Student: The target is a regulatory helix-turn-helix LysR family protein from Actinomycetes.

Its sequence is: MTRPSIEQLRIFLAVYRLGSINKAALEIGLSQPTVTAQLRSLEKALGHQLFLRGPRGVRPTAAAEKLADGAGPLVAELEEFLRTAAVEYAG

The starting minibinder is: VDDDDLDDDDDDFAAYARAVLSRLTGAAFASGDASSASSASSLARRLLSIIRRLRRFIRDFRRSD

All structures and outcomes here are computed predictions, not measurements, and real binding may differ.

What happens when the first candidate changes the binder with D12F, L24Y and L54F?

Tutor: Predicted binding is reduced, so the starting design remains our baseline, the best so far. In it, binder D12 rests against target S5, L24 against target F81, and L54 against target L9, A71 and L74. Three larger aromatic side chains may crowd the interface, but the candidate cannot be placed reliably on the target, so its contacts are unknown.

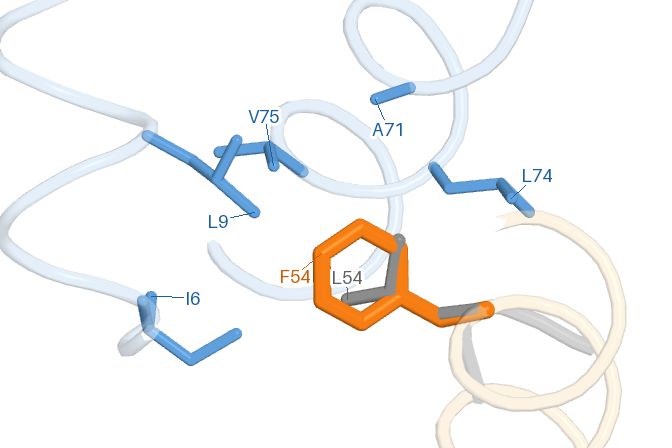
L54F near target I6, L9, A71, L74 and V75, with the old side chain gray, the new one orange and target residues blue. Each close-up shows one of several predicted models, with close polar atoms joined by dashes; some don't hold up in repeat predictions, and the text doesn't count them.

Student: What about D11Y, S39N, I58V and F61L?

Tutor: They reduce predicted binding, and the baseline stays. On the binder's second helix, I58 meets target L9 and L46, while F61 lies among target L46, H48, A63, K66 and L67. Shrinking both could leave this patch underfilled, though no dependable complex emerges to show it.

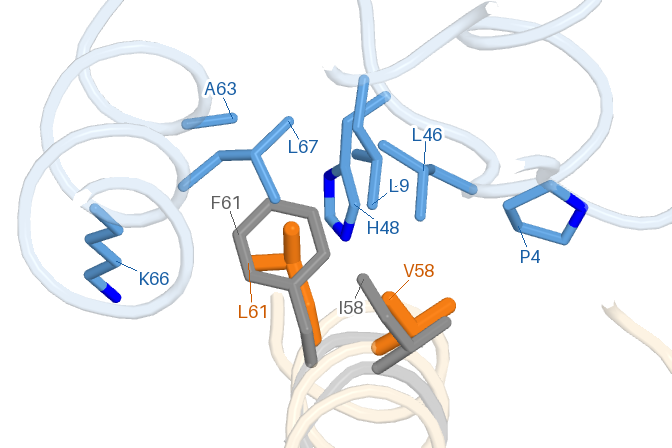
F61L and I58V with target L9, L46, H48, A63, K66 and L67.

Student: And A28M with F61I?

Tutor: Predicted binding is essentially unchanged, so neither is kept. Binder I61 retains target L46 and K66 and makes a backbone hydrogen bond to H48, but loses A63 and L67. Binder M28 reaches target Y89, which alanine only grazed, so gains and losses may cancel.

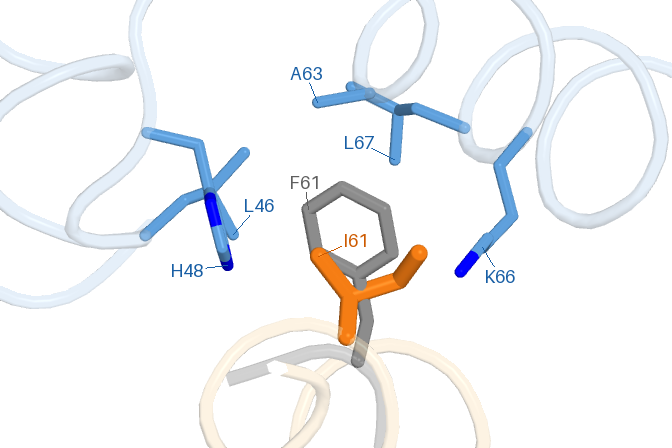
F61I among target L46, H48, A63, K66 and L67.

Student: How does a candidate with D12P, A27M, S42R and D65S fare?

Tutor: Predicted binding is improved, making this the baseline. At the start of the binder's first helix, P12 touches target R3, P4 and S5, where aspartate met only S5. Proline often suits a helix's first turn. Binder S65 gains a hydrogen bond to target H48, M27 keeps the contact with target Y89, and position 42 still has no lasting partner. No single change can take the credit.

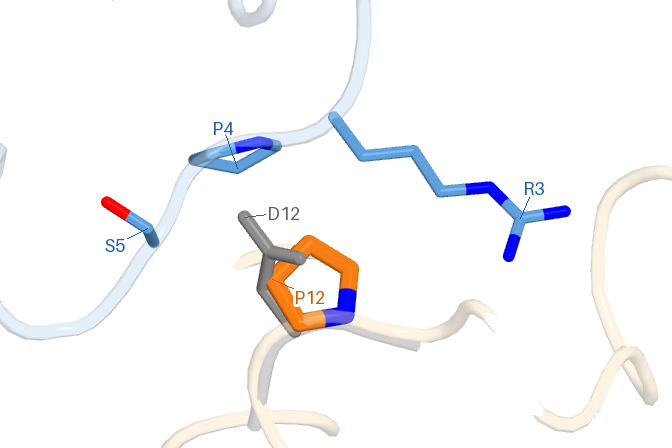
D12P beside target R3, P4 and S5.

Student: What do D9E, D11E and S39T do?

Tutor: They improve predicted binding, and all three are carried forward. Binder E11 now lies against target R3, and T39 against target Y89, both previously marginal contacts. Glutamate's extra reach and threonine's added methyl group plausibly close small gaps. Binder position 9 has no stable contact either way.

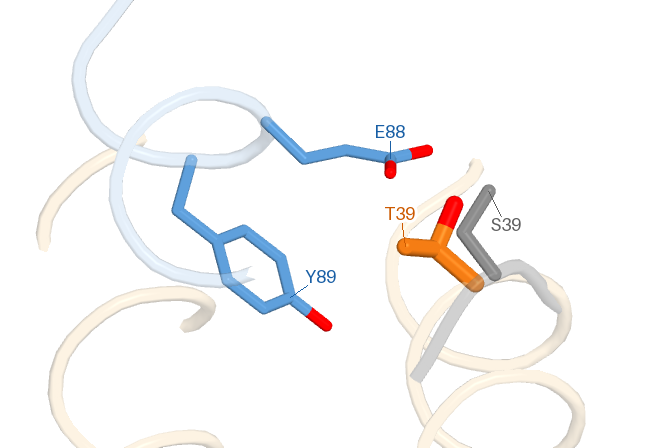
S39T beside target E88 and Y89.

Student: What follows from D5T, L43F and L54D?

Tutor: A large reduction in predicted binding, so we keep the baseline. There, binder D5 forms a salt bridge with target R3, L43 meets target F81, A85 and Y89, and L54 sits against nonpolar target residues. Burying aspartate's charge at 54 is a likely cost, but the candidate has no trustworthy placement, and the other changes may contribute.

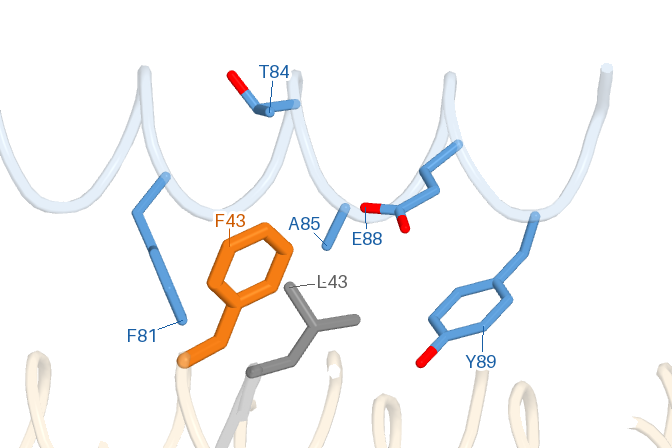
L43F near target F81, A85 and Y89.

Student: How about L47Q and I51F?

Tutor: Predicted binding is sharply reduced, and both are dropped. Binder Q47 still touches target F81, and F51 engages target I6 and L78 more fully than isoleucine did, so the local contacts don't explain it. A polar amide may suit the target's ring poorly, or the added bulk may shift the binder, whose E11 and P12 lose target R3 and S5, respectively.

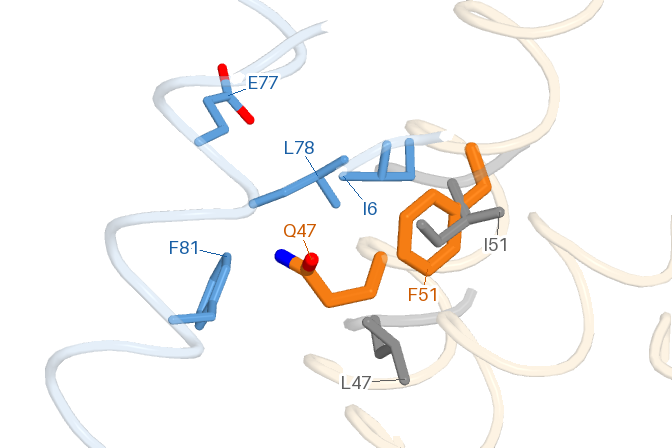
L47Q and I51F with target I6, E77, L78 and F81.

Student: What happens with F13Y, R53E and F61Y?

Tutor: This candidate greatly reduces predicted binding and is set aside. Binder R53 formed a salt bridge with target E77; glutamate loses it and may repel that residue. Binder Y13 trades target S5 and L9 for P4, while Y61 keeps most neighbours and hydrogen bonds to the backbone of target A63. That new bond evidently cannot offset the costs.

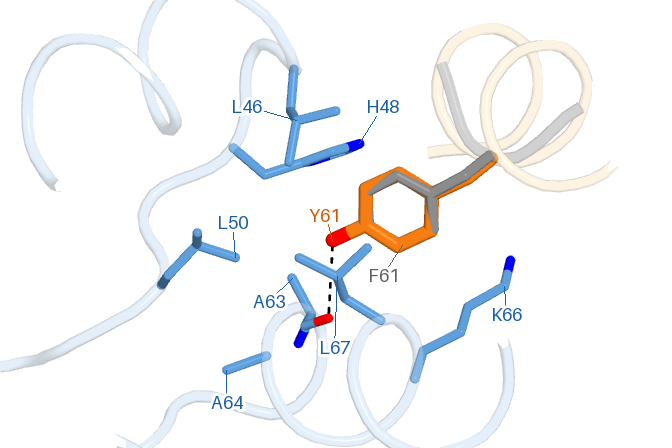
F61Y among target L46, H48, A63, K66 and L67.

Student: And A28V together with R62I?

Tutor: Predicted binding improves, giving a new baseline. Binder position 62 gives up a hydrogen bond to the backbone of target A45, but isoleucine touches target P4 as well as L46. Binder V28 stays against target Y89, and L54 gains target V75. A better nonpolar fit may outweigh the few contacts lost elsewhere.

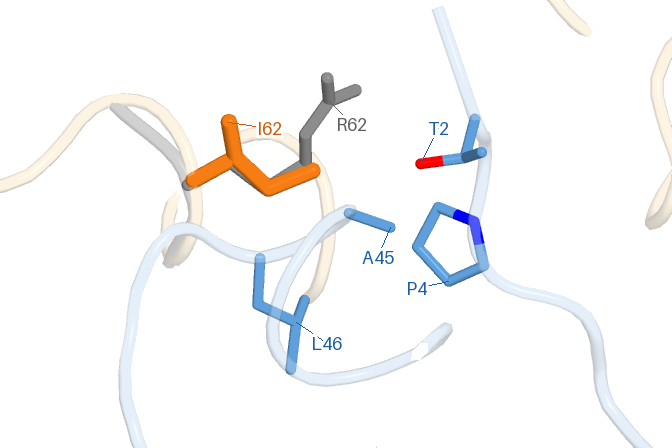
R62I near target P4, A45 and L46.

Student: What is the outcome of E11Q, S31Y, I50K and F57N?

Tutor: Predicted binding is much reduced, and the baseline stands. Binder I50 had covered target E77, L78 and F81, while F57 lay over target L67, G70 and A71, where small residues leave room for a ring. Charged or polar replacements probably suit these surfaces badly, although the new complex is too uncertain to interpret.

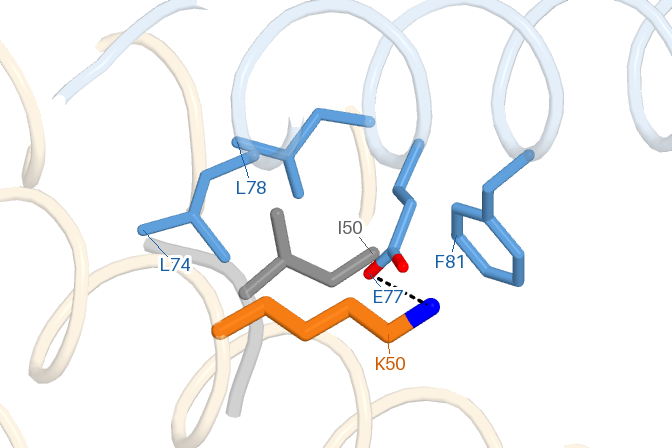
I50K near target L74, E77, L78 and F81.

Student: What about D10E, L43I, R46E and L54F?

Tutor: They strongly reduce predicted binding, so none is kept. Binder L54 reached target I6, L9, A71, L74 and V75, whereas phenylalanine retains only L9 and L74. Binder I43 and E46 still meet target F81, and position 10 remains peripheral. The ring may fit poorly, and E46 adds negative charge near a target helix bearing acidic residues.

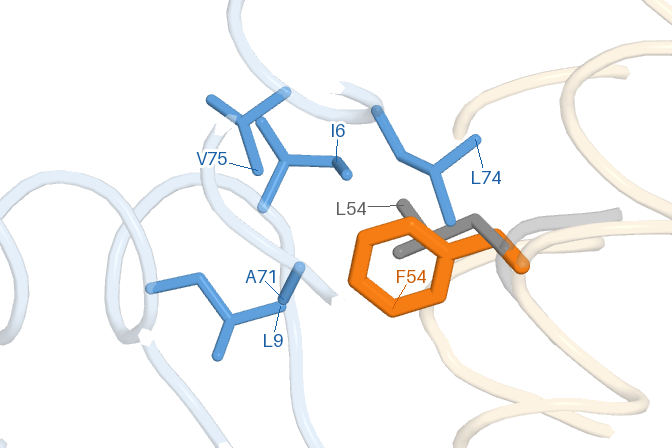
L54F among target I6, L9, A71, L74 and V75.

Student: How do V1D and I51V compare with the baseline?

Tutor: Predicted binding is about the same, and the baseline is retained. Binder position 1 has no lasting contact in either form. At 51, valine loses target L78 and only brushes I6, while binder S64 gains a hydrogen bond to target K66. Some trimming at 51 seems tolerable.

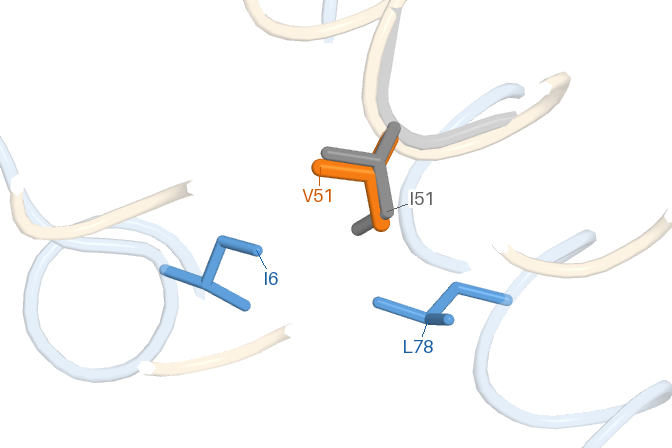
I51V near target I6 and L78.

Student: What do V20T and D33A bring?

Tutor: Improved predicted binding, and this candidate becomes the baseline. The direct contacts explain little: binder position 20 skims target L82 before and after, and loop residue A33 just reaches target Y89. Elsewhere, binder L24 gains target L82 and S31 gains target Y89, so the first helix may settle more favorably.

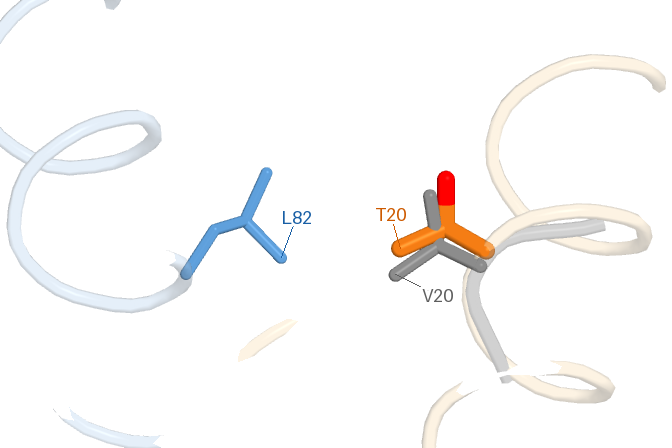
V20T beside target L82.

Student: And D10I, P12F, L24Q and R46P?

Tutor: Predicted binding is reduced by a wide margin, so these are discarded. Binder I10 loses the backbone hydrogen bond to target R3, and F12 exchanges target R3 and P4 for I6. Binder Q24 gives up leucine's close contacts with target F81 and L82. Binder P46 still meets F81, but proline within a helix may distort it.

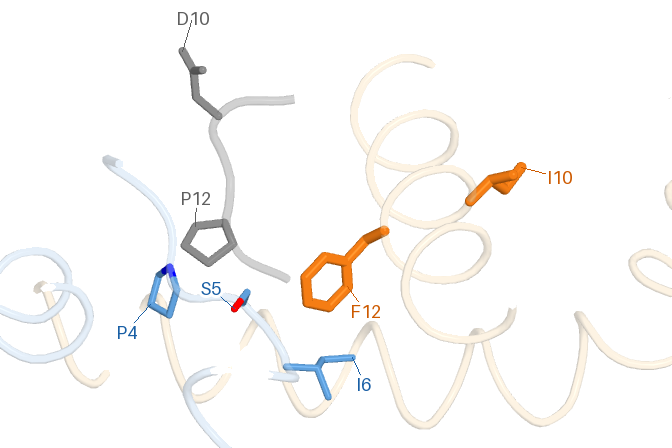
P12F and D10I near target P4, S5 and I6, with the old binder laid onto the new pose.

Student: What comes of D10W, M27I and R53M?

Tutor: Predicted binding is reduced, leaving the baseline in place. Binder M53 keeps target L74 but cannot form the salt bridge to E77. Binder I27 no longer reaches target A86, and W10 leans on target R3 without the earlier backbone hydrogen bond. Any of these losses could matter.

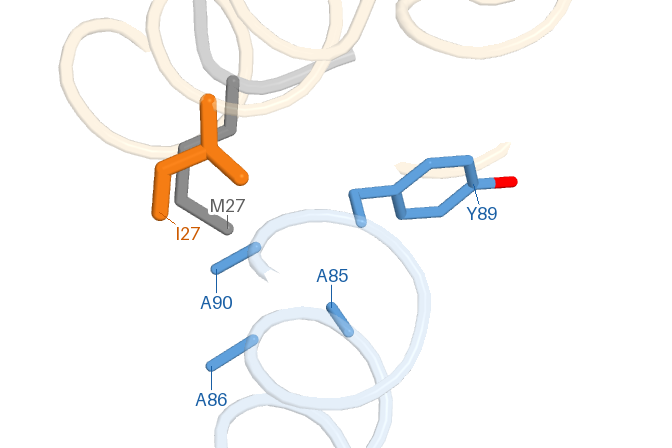
M27I near target A85, A86, Y89 and A90.

Student: How does the pair D8P and A37P do?

Tutor: It reduces predicted binding and is not kept. Binder D8 loses its salt bridge with target R3, and binder E11 also slips off that arginine, which may account for the result. Binder position 37 has no regular partner before or after, though proline could affect its helix.

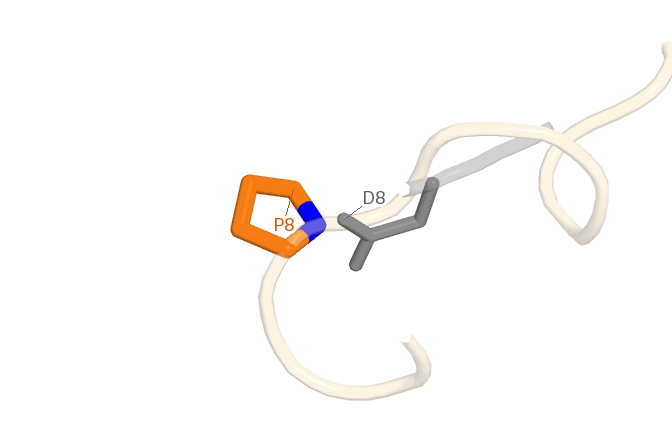
D8P with the old binder laid onto the new pose and no target residue close enough to draw.

Student: What about E11Q, R53K and L54F?

Tutor: Predicted binding is reduced here too, and the baseline holds. Binder K53 preserves the salt bridge to target E77, and F54 stays well surrounded, trading target A71 for L78. Binder Q11 and D8, however, both loosen their hold on target R3. Either that or the ring's shape could be responsible.

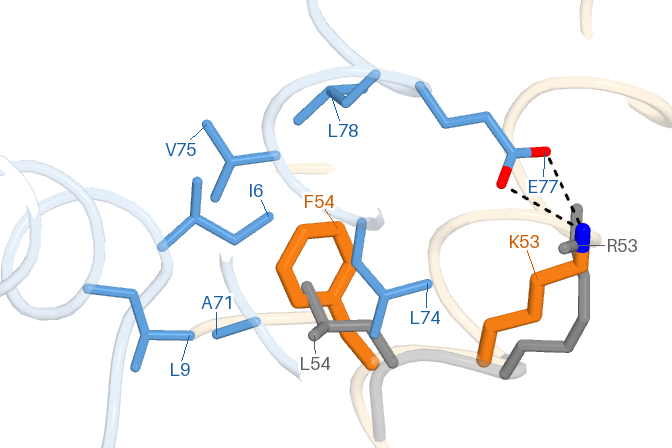
L54F and R53K with target I6, L9, A71, L74, V75, E77 and L78.

Student: And S22R with S41R?

Tutor: These leave predicted binding effectively unchanged and are not adopted. Neither binder position touches the target consistently, as serine or as arginine, which probably explains the indifference.

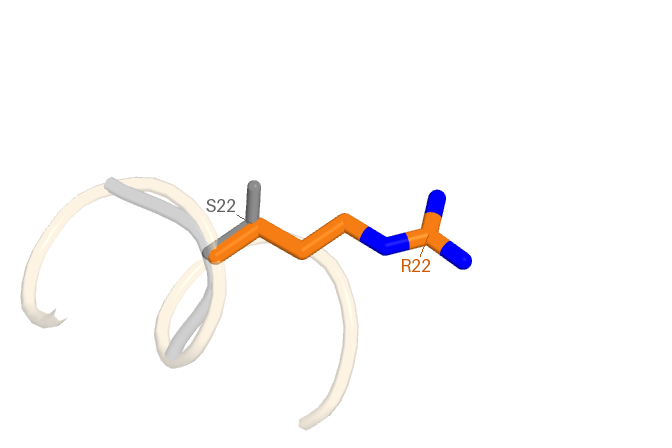
S22R, with no target residue close enough to draw.

Student: Which design is best overall?

Tutor: The current baseline, carrying D9E, D11E, D12P, V20T, A27M, A28V, D33A, S39T, S42R, R62I and D65S. Its predicted binding is greatly improved over the start, and its interface is modelled with confidence.

Its sequence is: VDDDDLDDEDEPFAAYARATLSRLTGMVFASGAASSASTASRLARRLLSIIRRLRRFIRDFIRSS

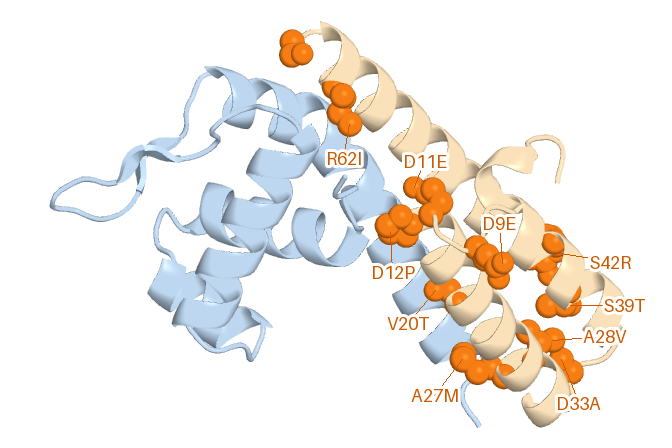
The final complex, with the target pale blue, the binder pale orange and side chains that differ from the start as orange spheres.

Student: So what does this target want from a binder?

Tutor: The predictions favor a continuous nonpolar face on the binder's second helix: L43, L47 and I50 around target F81, L54 between target L9 and L74, F57 over target G70, I58 against target P4 and L9, and F61 and I62 by target L46. Leucine looks preferable at 54, since every candidate with phenylalanine or aspartate there fares worse, though always alongside other changes. On the first helix, binder F13 and Y16 cover target I6, and L24 meets target F81 and L82. Binder M27, V28 and T39 offer nonpolar surface to target Y89.

At the edges, the predictions favor an acidic binder loop, including D8, D10 and E11, around target R3, followed by proline at 12, and arginine at 53 opposite target E77. They argue against putting polar or charged groups into the nonpolar face, enlarging its aliphatic residues into rings, or removing the acids that meet target R3. Because the changes come in groups, each of these preferences remains an inference.